The target is SsrA-binding protein from the Parcubacteria group.

Target sequence: MKEYATNPKANFDYEILETVEAGLVLKGYEVKSIKTGKVSIKGSYVKIINGIPELIGATISPYQPSNMPETYDPQQTRKLLMSKKQINVLVGLSHSQGLTLIPLKLYENHHRVKLLVGVAKGKKKHDKRRSIKKKDLARARQRGITED

Starting binder sequence: EELDEVEREALELLKSFARRVGIDEEAVAEAFRRMYENEELYQVFMGAAARAYEMEGGDVSDEEVAELAREVLNAQ

Predicted complex (target, then binder):
Amino acid sequence: MKEYATNPKANFDYEILETVEAGLVLKGYEVKSIKTGKVSIKGSYVKIINGIPELIGATISPYQPSNMPETYDPQQTRKLLMSKKQINVLVGLSHSQGLTLIPLKLYENHHRVKLLVGVAKGKKKHDKRRSIKKKDLARARQRGITED
Amino acid sequence: EELDEVEREALELLKSFARRVGIDEEAVAEAFRRMYENEELYQVFMGAAARAYEMEGGDVSDEEVAELAREVLNAQ
């Protein structure tokens, strides 16, 4: 199993609650670019728009520019394929809980390029607030002990 | 050689599109088996599936559906 790109910052910024493997709609020249390492998913995200999951902000750079359309955008939005059941669950979760869909890795499974998508909850902002509150409570307890 | 849930669902959607316009849905299944073994053809299939999902929710003509089905059948 070969990994073509990862997004390690996602695990630092988010708590990953669930993962979904998605297919990608790619042109042949994009598949070649990915397999030769001309890809980054850092800073990308997934949105479901009108029931269609899309990968936004990923960069697939030309391997051979002569084989690319003249107007090729390396950061163009790409369509994903997920089952209807998965889409319905993710739409419900995103809508009701404000969760974000974050690409975790781009890899090969059964000779196909696949994207592992994480259902993500903001971790650092939540942990930072809780950590500060915990620190303030500890400081208050410490002051109470020393006065007594 | 086992299809994942996404591949199976995509195939069934494309077969239903073929059925809608009177195209032999078994011909679509045979085309998919051929396309499954070739990465470039597999991506043509995935592109067709994505367009089919977009069309399923819309008011799409039979001619557009037929064109999509023919794209799958004619891929080499």

All structures and effects on binding described here come from computational prediction, and none was measured in the laboratory.

The first variant makes three changes in the binder's third helix: M46Q, A50L and G57L. M46 rests against target G23 and L81, A50 only grazes target V25, K79 and L81, and G57 has no lasting contact. Together, the changes are expected to strengthen the complex greatly, and all enter the working design. Q46 stays against L81, L50 fills in against the residues alanine grazed, and L57 reaches target G51 and I52. The leucines probably bury more nonpolar surface, though no change is tested alone.

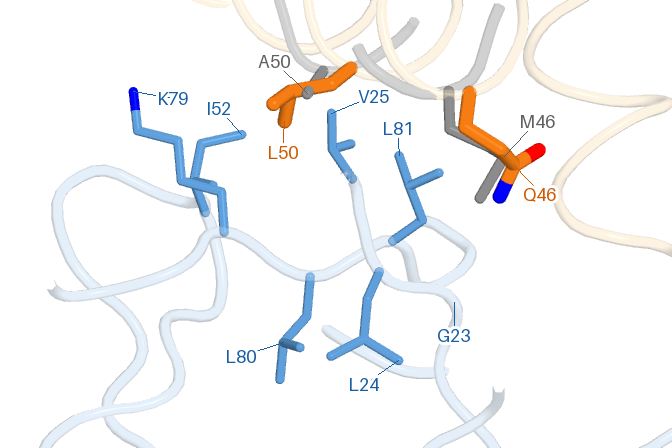
Close-up of A50L and M46Q near target V25, K79 and L81, with old side chains gray, new ones orange and target residues blue. These views use one predicted model apiece and draw its polar contacts as dashes; the discussion ignores those that don't recur across predictions.

Next come E9T, E39Q and L57Y. E9, in the first helix, lies against target S83 and K84 and hydrogen-bonds to the K84 backbone. E39, in the third, touches target V31 and forms a salt bridge with R112, while L57 covers target G51 and I52. When these changes are modeled, the complex is strongly destabilized. No reliable binding arrangement emerges, so the cause cannot be traced.

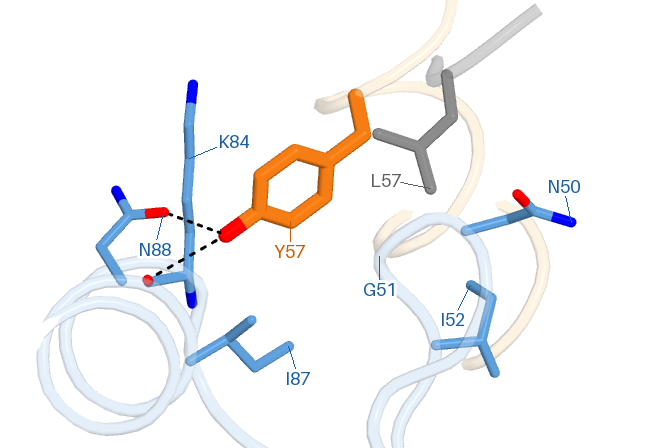
L57Y beside target N50, G51 and I52.

A49R and L57R replace third-helix residues that touch target L81 and the G51–I52 patch, respectively. This variant loses much of its predicted affinity and cannot be placed with confidence. Long, charged arginines plausibly suit these nonpolar contacts poorly.

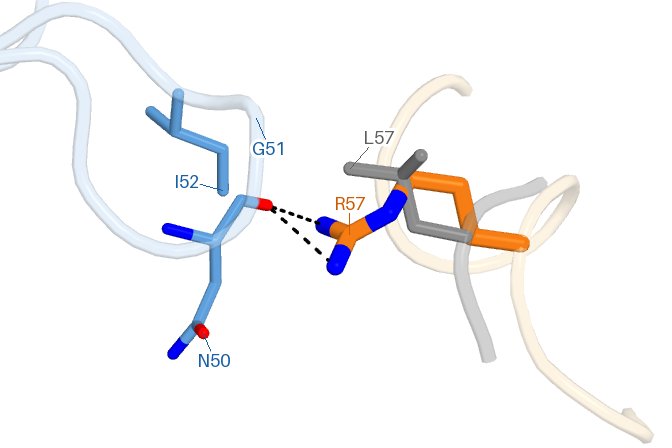
L57R beside target N50, G51 and I52.

E9A, Y42E and E56D alter the glutamate at target S83 and K84, a tyrosine that leans on target R112 and hydrogen-bonds to K114, and a glutamate paired with target K84. The set is expected to weaken the complex severely, and the binder's position becomes uncertain. Losing the ring or shortening the reach toward K84 could each contribute.

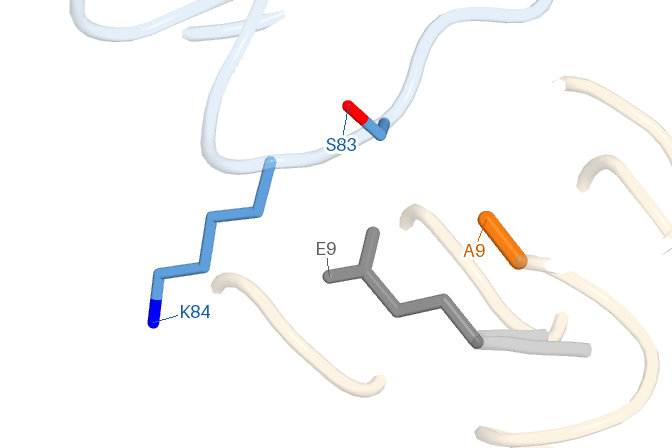
E9A with target S83 and K84.

V6A and E9D shorten two first-helix side chains. V6 touches target L81, M82 and S83, and E9 holds the target K84 backbone. When the pair is modeled, the complex is stabilized, and both changes are carried forward. A6 still meets L81 and M82, and D9 preserves the glutamate's contacts. Binder L13 now reaches target K84 and binder Y53 hydrogen-bonds to the target M82 backbone, although binder L50 leaves L81. The shorter pair may let the helices settle differently.

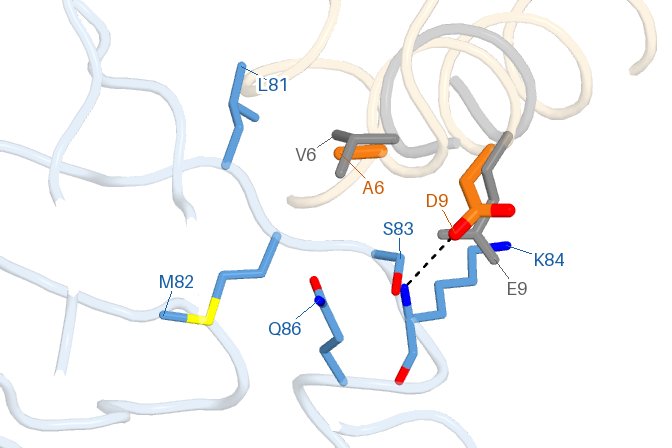
V6A and E9D along target L81, M82, S83 and K84.

D9N and L57F change the aspartate at target S83 and K84 and the leucine at target G51 and I52. The variant loses predicted affinity. N9 keeps the K84 backbone hydrogen bond but leaves S83, and F57 finds no stable partner. The lost nonpolar contact is a plausible cause, as is removing a negative charge near a lysine.

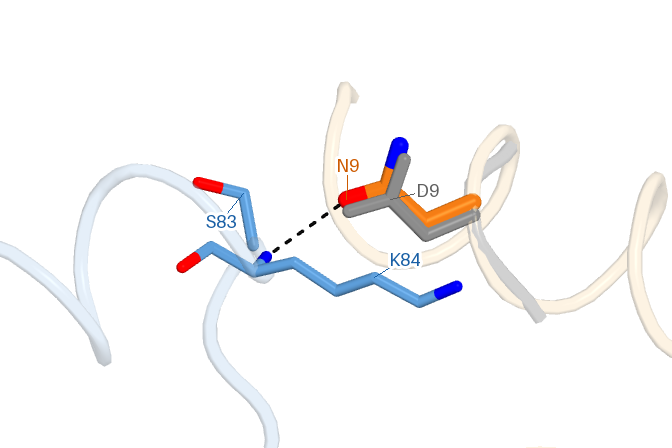
D9N with target S83 and K84.

The following variant combines Y36L, E54D and L57T. Y36, in the second helix, touches target R112 and hydrogen-bonds to it through its own backbone. E54, in the third, touches target I52 and pairs with K79, and L57 shares I52. These changes are expected to weaken the complex greatly, leaving no trustworthy pose. All three side chains shrink and may fall short of their partners.

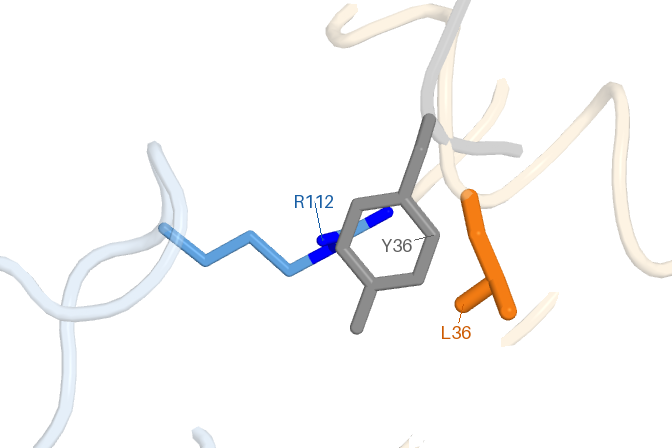
Y36L beside target R112.

D4V, L13E and L57F act on a loop aspartate paired with target K114 and on the leucines at target K84 and G51–I52. When they are modeled, the complex is heavily destabilized. The binder's placement is unresolved, although valine certainly cannot supply the salt bridge.

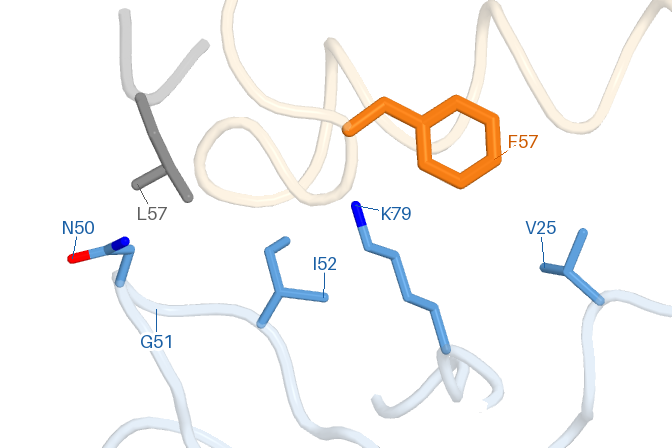
L57F, overlaid on the working design's pose, near target G51 and I52.

A6V, L50Y and L57F enlarge the residues facing target L81 and M82, target V25, I52 and K79, and target G51 and I52, respectively. The variant's predicted affinity drops steeply, with no dependable bound structure. Valine was accommodated at position 6 earlier, so suspicion falls more on the rings, which may not fit where leucine does.

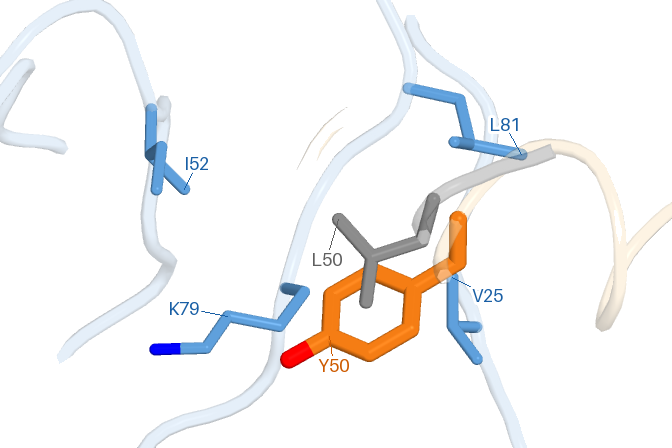
L50Y among target V25, I52, K79 and L81.

E5H and A6K change first-helix neighbors: E5 only brushes target S83, while A6 sits against target L81 and M82. The pair is expected to weaken the complex substantially, and no convincing pose results. Lysine may be too long and too charged for the site alanine occupies.

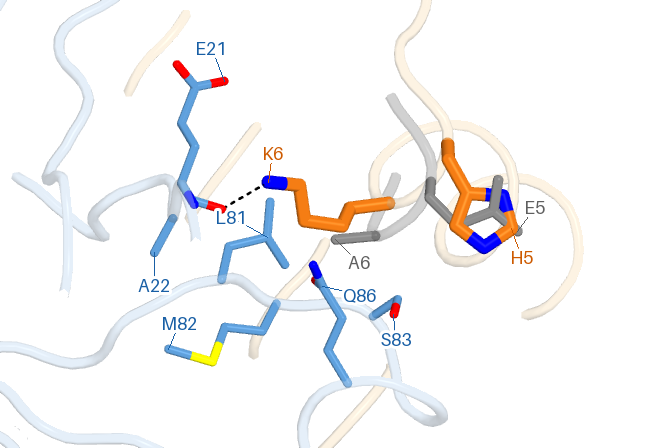
A6K and E5H near target L81, M82 and S83.

L13R and E39V replace the leucine against target K84 and the glutamate paired with target R112. When they are modeled, the complex is sharply destabilized. R13 hardly reaches K84, V39 has no persistent contact, and binder Y53 loses its hydrogen bond to target M82. Placing a positive charge near a lysine while removing a salt bridge probably worsens the fit to this basic surface.

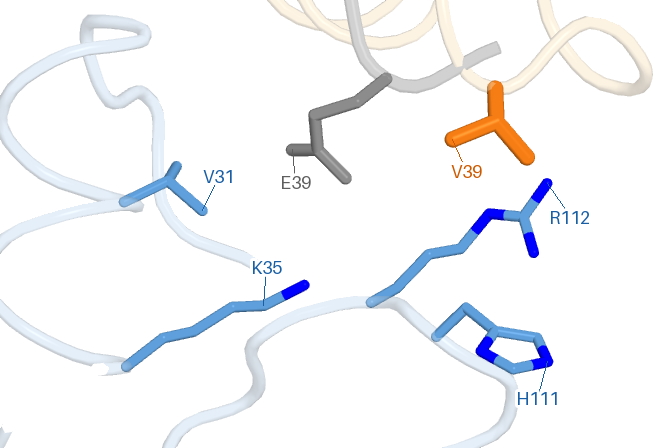
E39V near target V31, K35 and R112.

Y36E, Q46L and Y53W alter the tyrosine at target R112 and two third-helix residues on target L81, with Y53 also bonded to the target M82 backbone. This variant loses a great deal of predicted affinity. E36 gains a salt bridge to R112, but L46 only skims L81, and W53 shifts to target I52, K84 and I87. Binder A49 leaves L81 too, suggesting that the new ion pair cannot repay looser packing around that leucine.

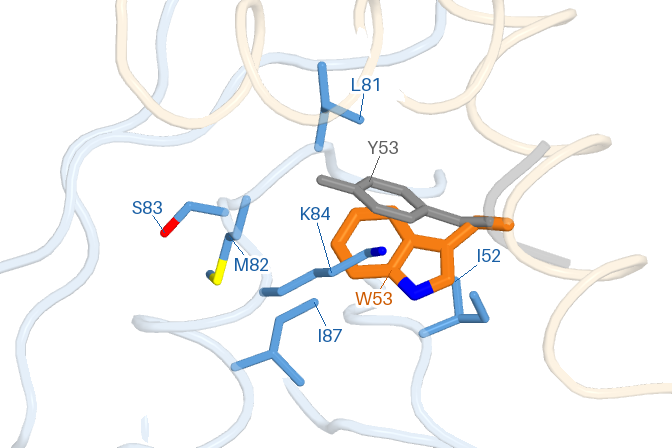
Y53W among target I52, L81, K84 and I87.

Y42W, Q46Y and E54M change third-helix residues that contact target R112, L81, and I52 and K79, respectively. They are expected to weaken the complex severely, and the model cannot settle on a binding mode. The larger rings may crowd the interface, and methionine cannot form the K79 salt bridge.

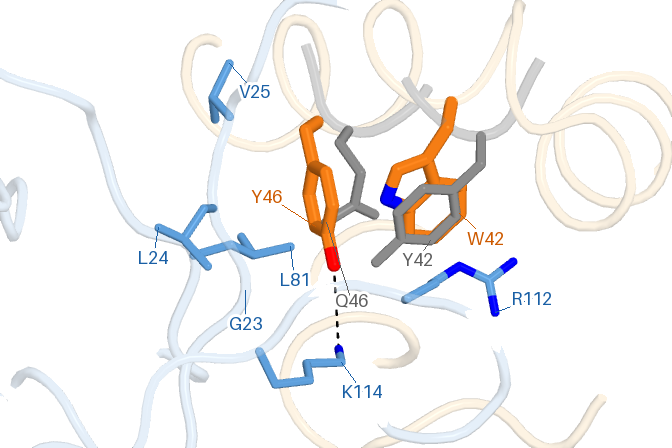
Q46Y and Y42W near target L81, R112 and K114.

E39Q and E56Y replace the glutamates paired with target R112 and K84. When they are modeled, the complex is essentially unaffected, and the working design stays as it is. Q39 lightly touches target H111 and R112, Y56 lies against K84, and binder Q46 gains a hydrogen bond to the target L24 backbone. Either these salt bridges contribute little or the new contacts compensate. E39Q thus seems unlikely to explain the second variant's loss by itself.

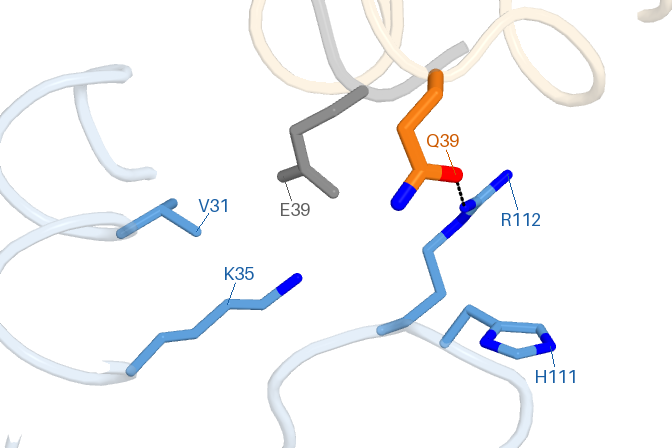
E39Q near target K35, H111 and R112.

D9Y and Q43M replace residues that hydrogen-bond to the target backbone, at K84 and L26 respectively; Q43 also touches target V31. The variant's predicted affinity falls a long way. Y9 remains against target S83 and K84, and M43 moves to target K27 and G28, but both hydrogen bonds vanish. Nonpolar contact apparently cannot stand in for them.

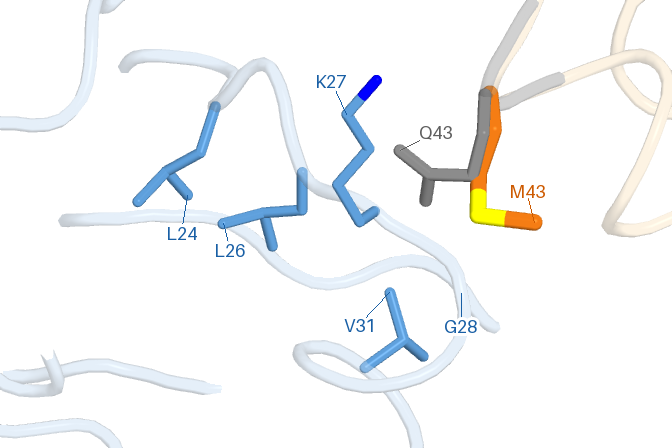
Q43M near target L26, K27, G28 and V31.

E54F and L57I change third-helix residues that both touch target I52, with E54 also paired to K79. They are expected to weaken the complex greatly, and the pose is no longer credible. The lost salt bridge may matter, as may isoleucine's branching close to the helix backbone.

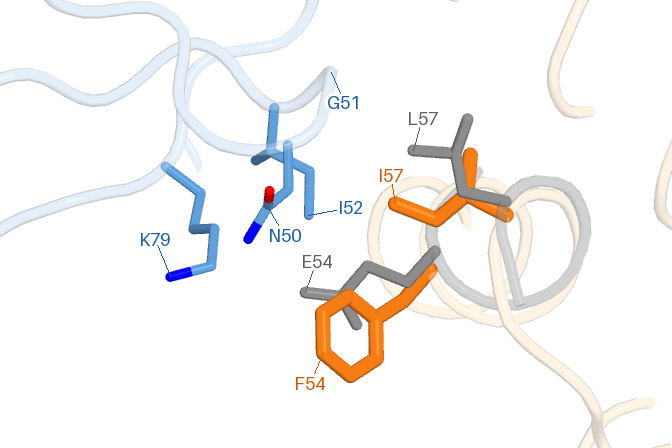
L57I and E54F near target G51, I52 and K79.

N38S and Y53F alter a loop residue that just brushes target R112 and the tyrosine that rests on target L81 and bonds to the M82 backbone. When the pair is modeled, the complex is stabilized, and both changes join the working design. S38 remains marginal, F53 keeps L81 without the hydrogen bond, and binder E5 gains a hydrogen bond to target S83, while binder L13 leaves K84. The tyrosine hydroxyl appears dispensable, but the contacts do not clearly explain the gain.

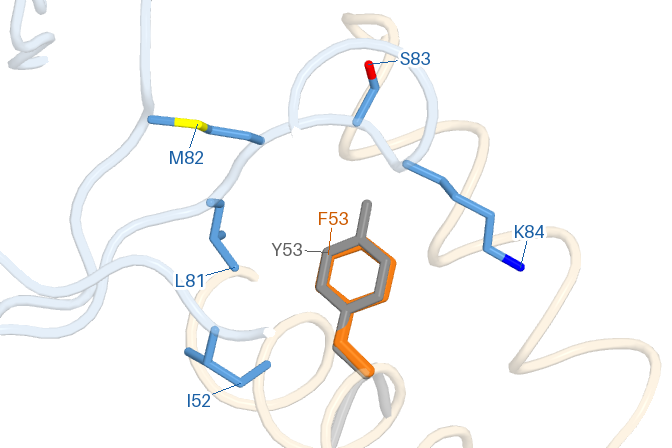
Y53F near target L81 and M82.

This is the best design overall, predicted to bind far better than the start and with a confidently modeled interface. It carries V6A, E9D, N38S, M46Q, A50L, Y53F and G57L.

Final binder sequence: EELDEAERDALELLKSFARRVGIDEEAVAEAFRRMYESEELYQVFQGAALRAFEMELGDVSDEEVAELAREVLNAQ

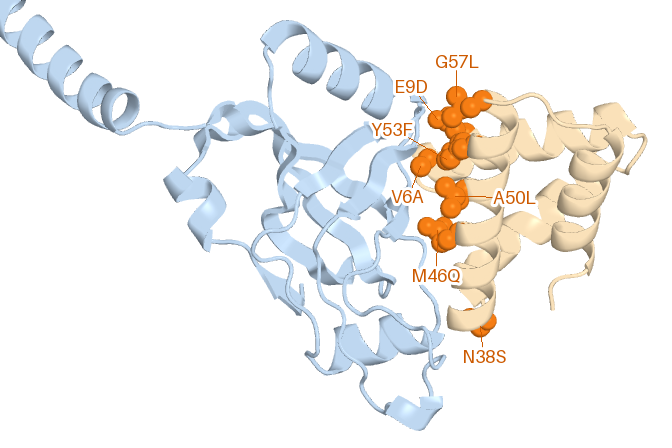
The final complex, with the target pale blue, the binder pale orange and side chains that differ from the start shown as orange spheres.

The predictions favor close, moderately sized packing over target L81, V25 and I52. In the binder, that means alanine at 6 and 49, glutamine at 46, phenylalanine at 53, and leucine at 50 and 57. Every variant that replaces L57 fares worse, though each also carries other changes.

Around this patch, the predictions favor hydrogen bonds to the target backbone, from binder D9 to K84 and from binder Q43 to L26. The best design meets the target's basic side chains with acids and tyrosines: D4 at K114, E54 at K79, and Y36 and Y42 at R112. Binder E39 and E56 also form salt bridges but look more replaceable.

The predictions disfavor positive charges at binder positions 6, 13, 49 and 57, rings at 46, 50 and 57, tryptophan at 42 or 53, and giving up the polar contacts at 9, 43 and 54. Because changes always come in groups, these preferences are inferences from combinations.